# Reshaping a nanobody against phosphoglycolate phosphatase

A tyrosine on a helix is the landmark of this site on phosphoglycolate phosphatase from Alphaproteobacteria. Around it lie hydrophobic and charged side chains, flanked by loops.

Target sequence: MNLIKPKAIIFDWDNTLVDTWDIIHAALGYTFIEFGKIPFTLEECKIHVHKSMKDSFPTIFGDMWEEAAKRFYVHYLNNHLTHLKSLDNTIDTLNMFRENNIKISVLSNKRGDILRKEAEHFGWTEYFVKIMGSLDAAEDKPSAIPALEIMKCMEIDSPQDVWFIGDSVADMECAENAGCVPIFYGANDGLYSYSADSHINLAKLFNLTHKS

Starting nanobody: QVQLQESGGGLVAAGGSLRLSCAASGNDFSDYFIGWYRQAPGKERELVASILNDGTARYADSVKGRFTISRDNAKNTVYLAMASLKPEDTAVYYCAAVLEAGTLFGSLTEDAYDYWGQGTQVTVSS

Every structure and binding outcome here is a computed prediction, with no measurement behind it. Numbering runs sequentially along each chain and follows no antibody scheme. Each variant is built on and compared with the baseline, the best design so far.

## L52F

The binder's Leu52, in CDR2, packs against the target's Leu135. The way I read the prediction, swapping it for phenylalanine is a loss for binding. The ring reaches the same leucine, so its bulk appears to add little, though the contacts do not clearly explain the drop.

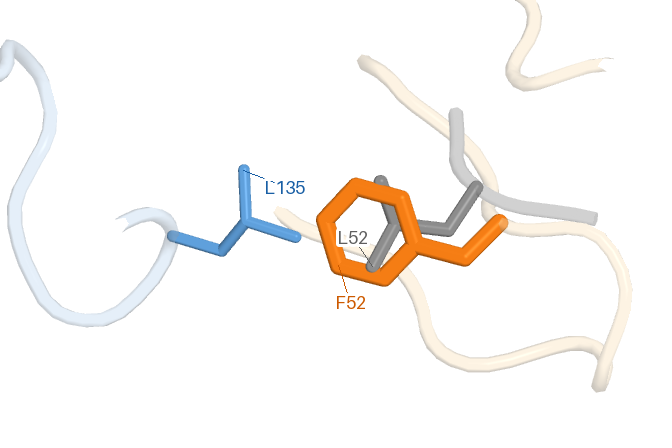
L52F beside the target's Leu135, with the old side chain gray, the new one orange and target residues blue. Dashes in these pictures mark polar contacts in a single prediction; the text goes by what most predictions agree on, which may be fewer bonds.

## F105E and Y115H

In CDR3, Phe105 rests against the target's Ile24, Tyr76 and Lys110, while Tyr115 hydrogen-bonds to its Glu66. With both swaps in place, the binder is predicted to fall far below the baseline. No reliable pose emerges. Putting a charge among largely hydrophobic neighbors is a plausible cause, but the two swaps cannot be separated.

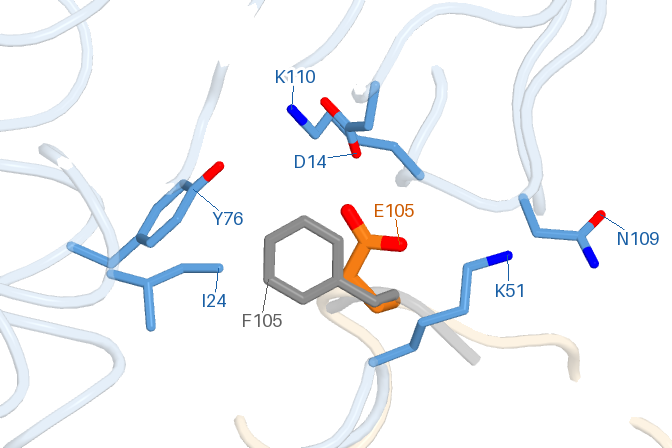
F105E, with target residues including Ile24, Tyr76 and Lys110.

## V98S

Val98 of CDR3 only grazes the target's Lys54. Introduced into the baseline, V98S produces a large loss in predicted binding. The model cannot place the binder with confidence. So faint a contact hardly explains this; perhaps valine supports the shape of the loop.

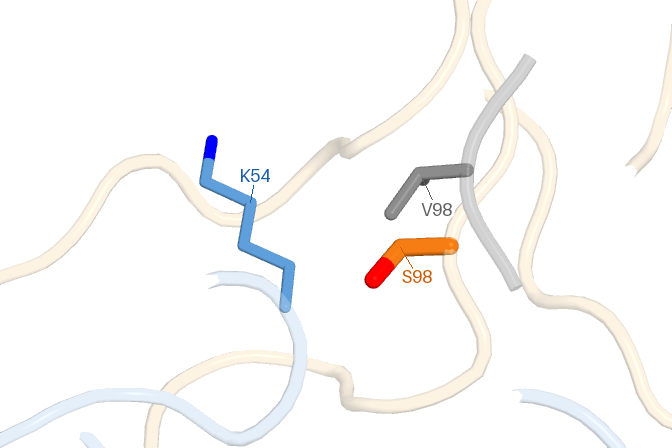
V98S near the target's Lys54.

## R58W

Arg58 of CDR2 lies against the target's Leu135 and hydrogen-bonds to the backbone of its Ala137. As I see it, R58W is a heavy loss for modelled binding. Tryptophan gives up both contacts and settles on the target's Ala138. A rigid ring may fit this loop less well than a flexible arm with a polar tip.

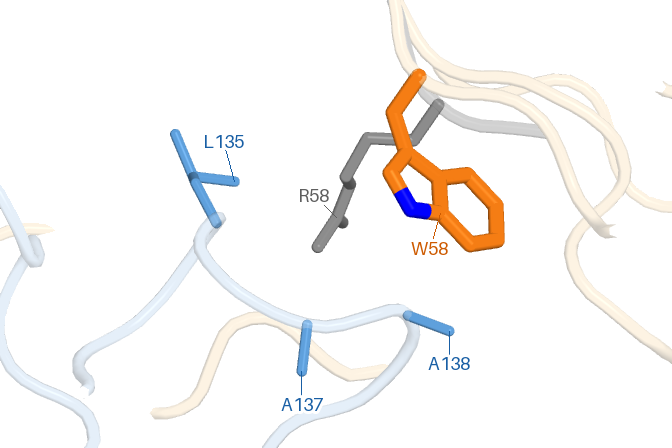
R58W with the target's Leu135, Ala137 and Ala138.

## R58A

This swap trims the same arginine, which reaches the target's Leu135 and Ala137, to a methyl group. With alanine in place, the binder is expected to underperform the baseline by a wide margin. The pose becomes uncertain. Since a small side chain also fares badly, arginine's reach and polar tip probably contribute something of their own.

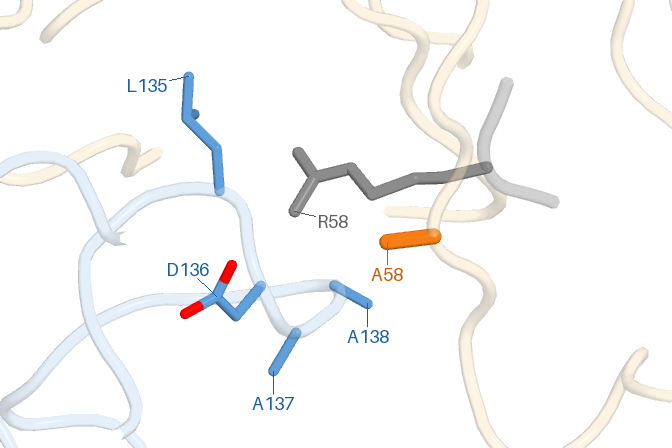
R58A beside the target loop from Leu135 to Ala138.

## L99I

Leu99 of CDR3 packs against the target's helical Glu66 and Lys70. Swapping in isoleucine produces a loss in predicted binding. The partners stay the same, so the contacts offer no explanation. Branching closer to the backbone may subtly alter the fit.

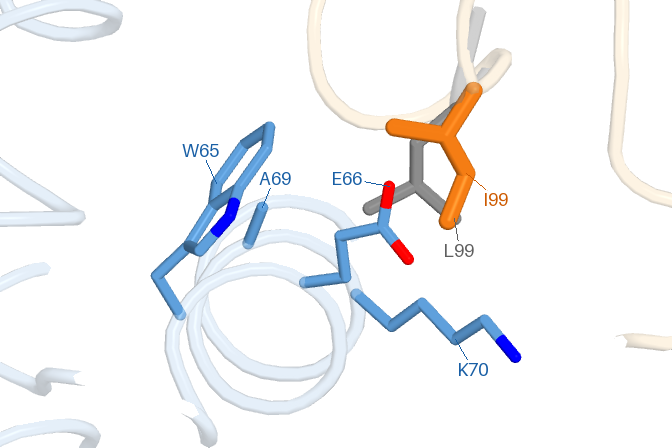
L99I with the target's Trp65, Glu66, Ala69 and Lys70.

## G102D

Gly102 of CDR3 has no lasting contact with the target. The way I read the models, G102D is a gain for binding, and it joins the baseline.

Aspartate hydrogen-bonds to the target's Ser52 and to the backbone of Met53 and Lys54, and also packs on Met53. Backbone NH groups are natural partners for a carboxylate, which likely explains the gain. It comes even though the binder's Glu100 loses its salt bridge to the target's Arg111.

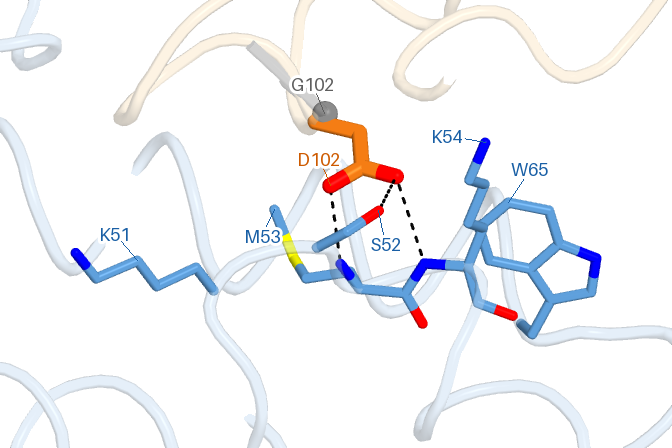
G102D with target residues including Ser52, Met53 and Lys54.

## L104D

Leu104 of CDR3 sits against the target's Tyr73 and Tyr76, and its backbone hydrogen-bonds to that of the target's Arg111. With L104D in place, the binder trails the baseline badly in the prediction. No dependable pose is found. Aspartate probably sheds water at high cost between these rings while offering them little hydrophobic surface.

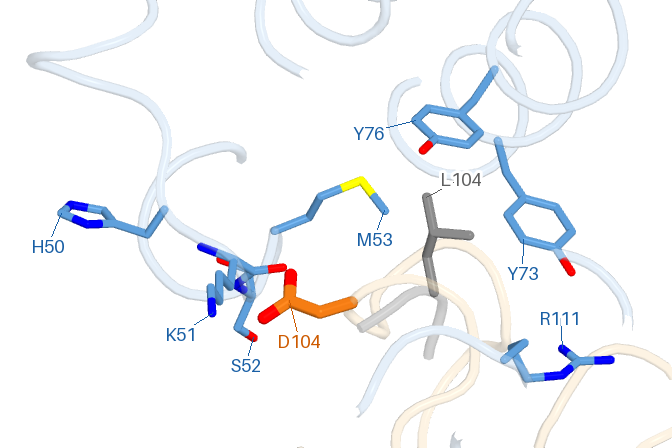
L104D laid onto the earlier design's pose, with target residues including Tyr73, Tyr76 and Arg111.

## A112Y

Ala112 of CDR3 hydrogen-bonds through its backbone to the target's Lys54. Introduced into the baseline, A112Y lowers predicted binding. The backbone bond survives, but the ring finds no partner of its own. Elsewhere, the binder's Asn27 and Tyr32 release the target's Glu66, hinting that the bulk nudges the interface.

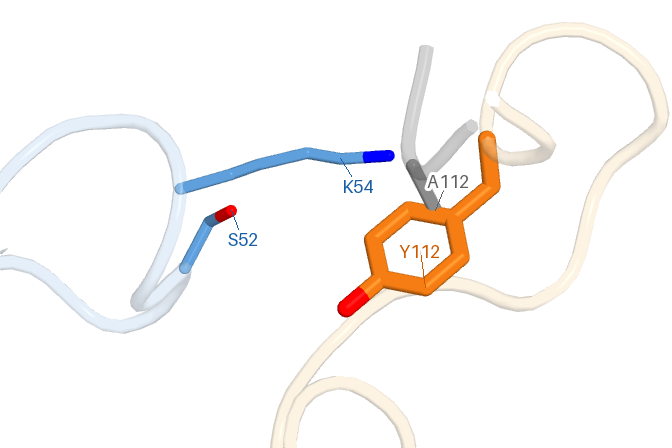
A112Y near the target's Ser52 and Lys54.

## L99G

This swap removes the binder's Leu99 side chain from the target's Glu66 and Lys70. To my eye, the prediction shows a large loss for binding. Glycine holds no stable contact, and the binder's Asp102 loses its grip on the target's Met53 and Lys54. Together with the isoleucine result, this suggests that leucine's particular shape both packs the helix and steadies CDR3.

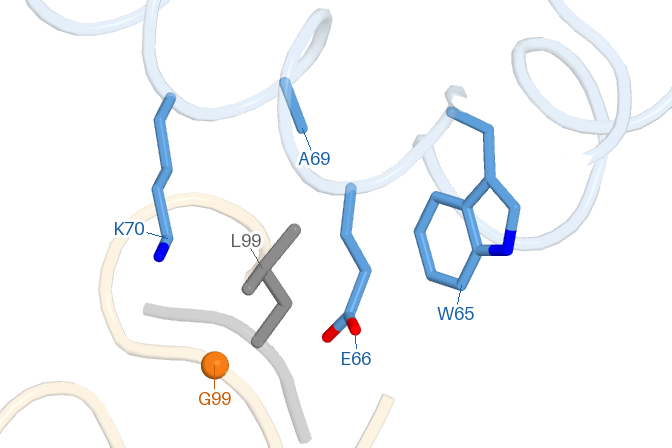
L99G with the target's Trp65, Glu66, Ala69 and Lys70.

## R58W again

In the current baseline, the binder's Arg58 packs on the target's Leu135 and hydrogen-bonds to the backbone of Leu135 and Ala137. With tryptophan in place, the binder is predicted to underperform the baseline. The ring lies along the target's Asp136, Ala137 and Ala138 and bonds to the Asp136 backbone. These contacts apparently fail to replace arginine's hold on the loop.

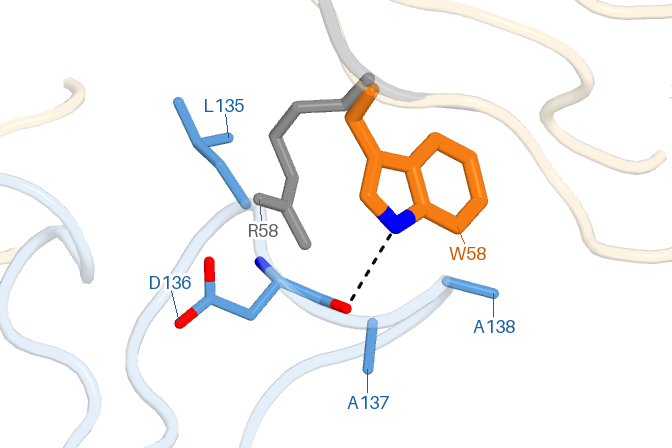
R58W with the target's Leu135 to Ala138, the old binder laid onto the new pose.

## R58K and Y113K

The binder's Arg58 holds the target's Leu135 and Ala137, while Tyr113 of CDR3 only brushes its Lys54. Introduced together, the two lysines produce a steep loss in computed binding.

The binder shifts, leaving Lys58 near the like charge of the target's Arg116, and Lys113 hardly touches the target. Binder residues Asp31, Leu52 and Leu99 all lose packing contacts. Repulsion may contribute, but neither swap can be blamed alone.

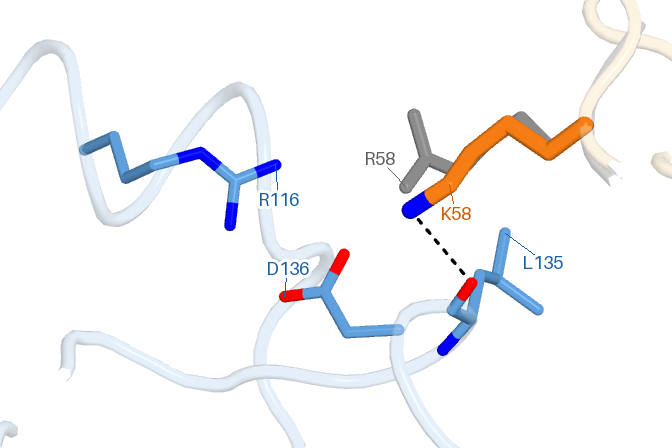
R58K with the target's Arg116, Leu135 and Asp136, the old binder laid onto the new pose.

## F33T

Phe33 of CDR1, which starts out against the target's Leu135, now packs on its Arg111. I read F33T as a loss for predicted binding. Threonine makes no persistent contact, and the binder's Leu104 loses its backbone bond to Arg111. The ring probably helps hold that target arginine in position.

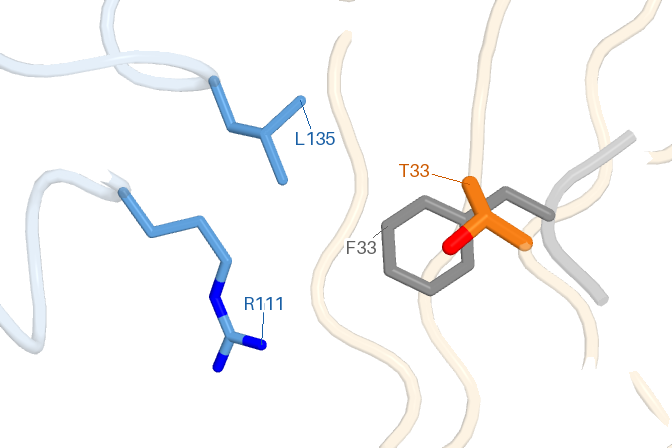
F33T with the target's Arg111 and Leu135.

## L108Y

Leu108 of CDR3 packs on the target's Leu135, and its backbone hydrogen-bonds to the target's Asp140. With L108Y in place, the modelled binder falls short of the baseline. Tyrosine keeps both contacts and adds the target's Ser134, so the local contacts do not explain the loss. As at binder position 52, a larger ring beside Leu135 brings no benefit.

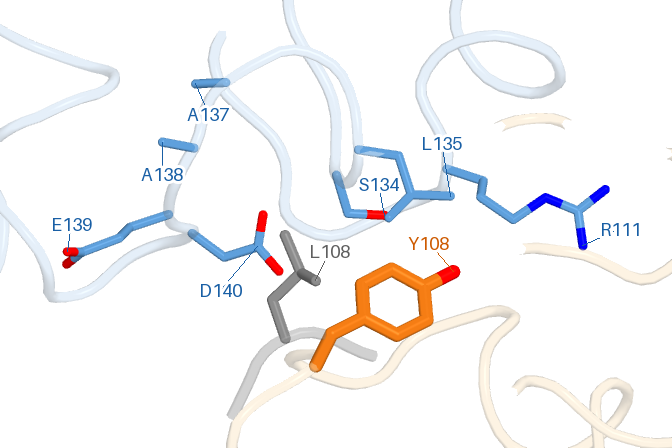
L108Y with target residues including Ser134, Leu135 and Asp140.

## E100L

Glu100 of CDR3 rests on the target's Tyr73, with no salt bridge in this baseline. Introduced here, E100L produces a gain in predicted binding and is carried forward.

Leucine packs on the same ring, plausibly without the cost of partly burying an unpaired charge. Elsewhere, the binder's Arg58 trades its bond to the target's Ala137 for a salt bridge with Asp140. The binder's Asn27 and Tyr32 let go of the target's Glu66, with Asn27 turning to Lys70, so those Glu66 bonds appear dispensable.

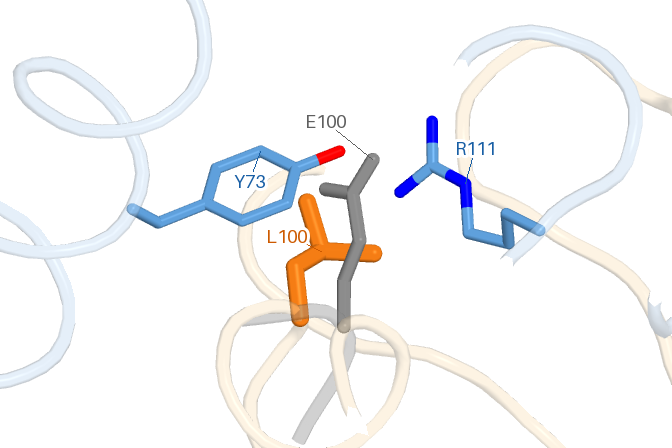
E100L with the target's Tyr73 and Arg111.

## D31W and I34M

In CDR1, Asp31 packs on the target's Lys70 and forms a salt bridge with it, while Ile34 has no regular target contact. The way I see it, the pair is a predicted gain for binding, and both swaps enter the baseline.

Trp31 covers the target's Lys70 and Val74. The binder's Asp28 takes over the salt bridge, although it sits near the like charge of the target's Glu67. Met34 remains out of contact. Broader hydrophobic packing with the charge still paired is a reasonable explanation, but neither swap is tested alone.

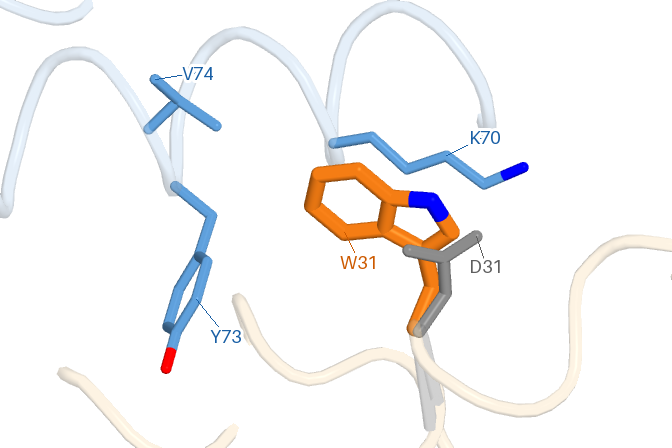
D31W with the target's Lys70, Tyr73 and Val74.

## The resulting design

The best design carries G102D, E100L, D31W and I34M. It is predicted to bind far better than the starting nanobody, with a confidently modelled interface.

Final sequence: QVQLQESGGGLVAAGGSLRLSCAASGNDFSWYFMGWYRQAPGKERELVASILNDGTARYADSVKGRFTISRDNAKNTVYLAMASLKPEDTAVYYCAAVLLADTLFGSLTEDAYDYWGQGTQVTVSS

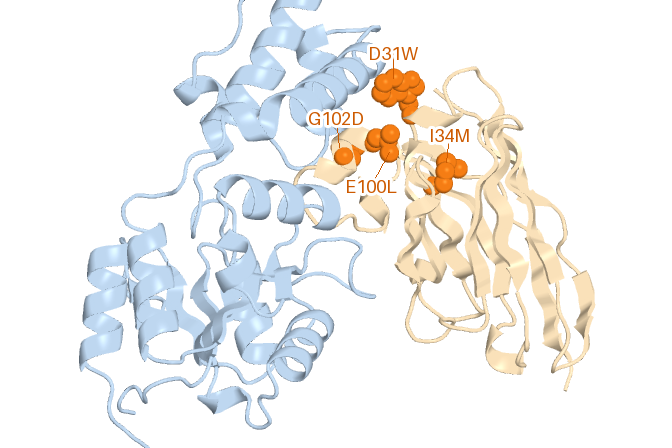
The whole final complex, with the target pale blue, the binder pale orange and the side chains that differ from the start as orange spheres.

## What this target wants from a binder

The predictions favor hydrophobic CDR3 side chains against the target's helices. Leu99 fits against Trp65, Glu66 and Lys70, Leu100 against Tyr73, and Leu104 and Phe105 against the aromatic patch around Phe72 and Tyr76. In CDR1, Trp31 with Met34 is favored as a pair, with Asp28 answering the target's Lys70.

Along the target's loops, the models favor well-placed polar groups: Asp102 at the Met53 backbone, and Arg58 reaching from Leu135 to Asp140. Around the target's Leu135 and Arg111, they prefer the binder's existing Phe33, Leu52 and Leu108.

The predictions argue against an acid at binder position 104, and probably 105, and against larger rings at 52, 108 and 112. They also discourage shrinking Phe33 or Leu99, replacing Arg58, or swapping Val98 for serine, however little that valine touches the target.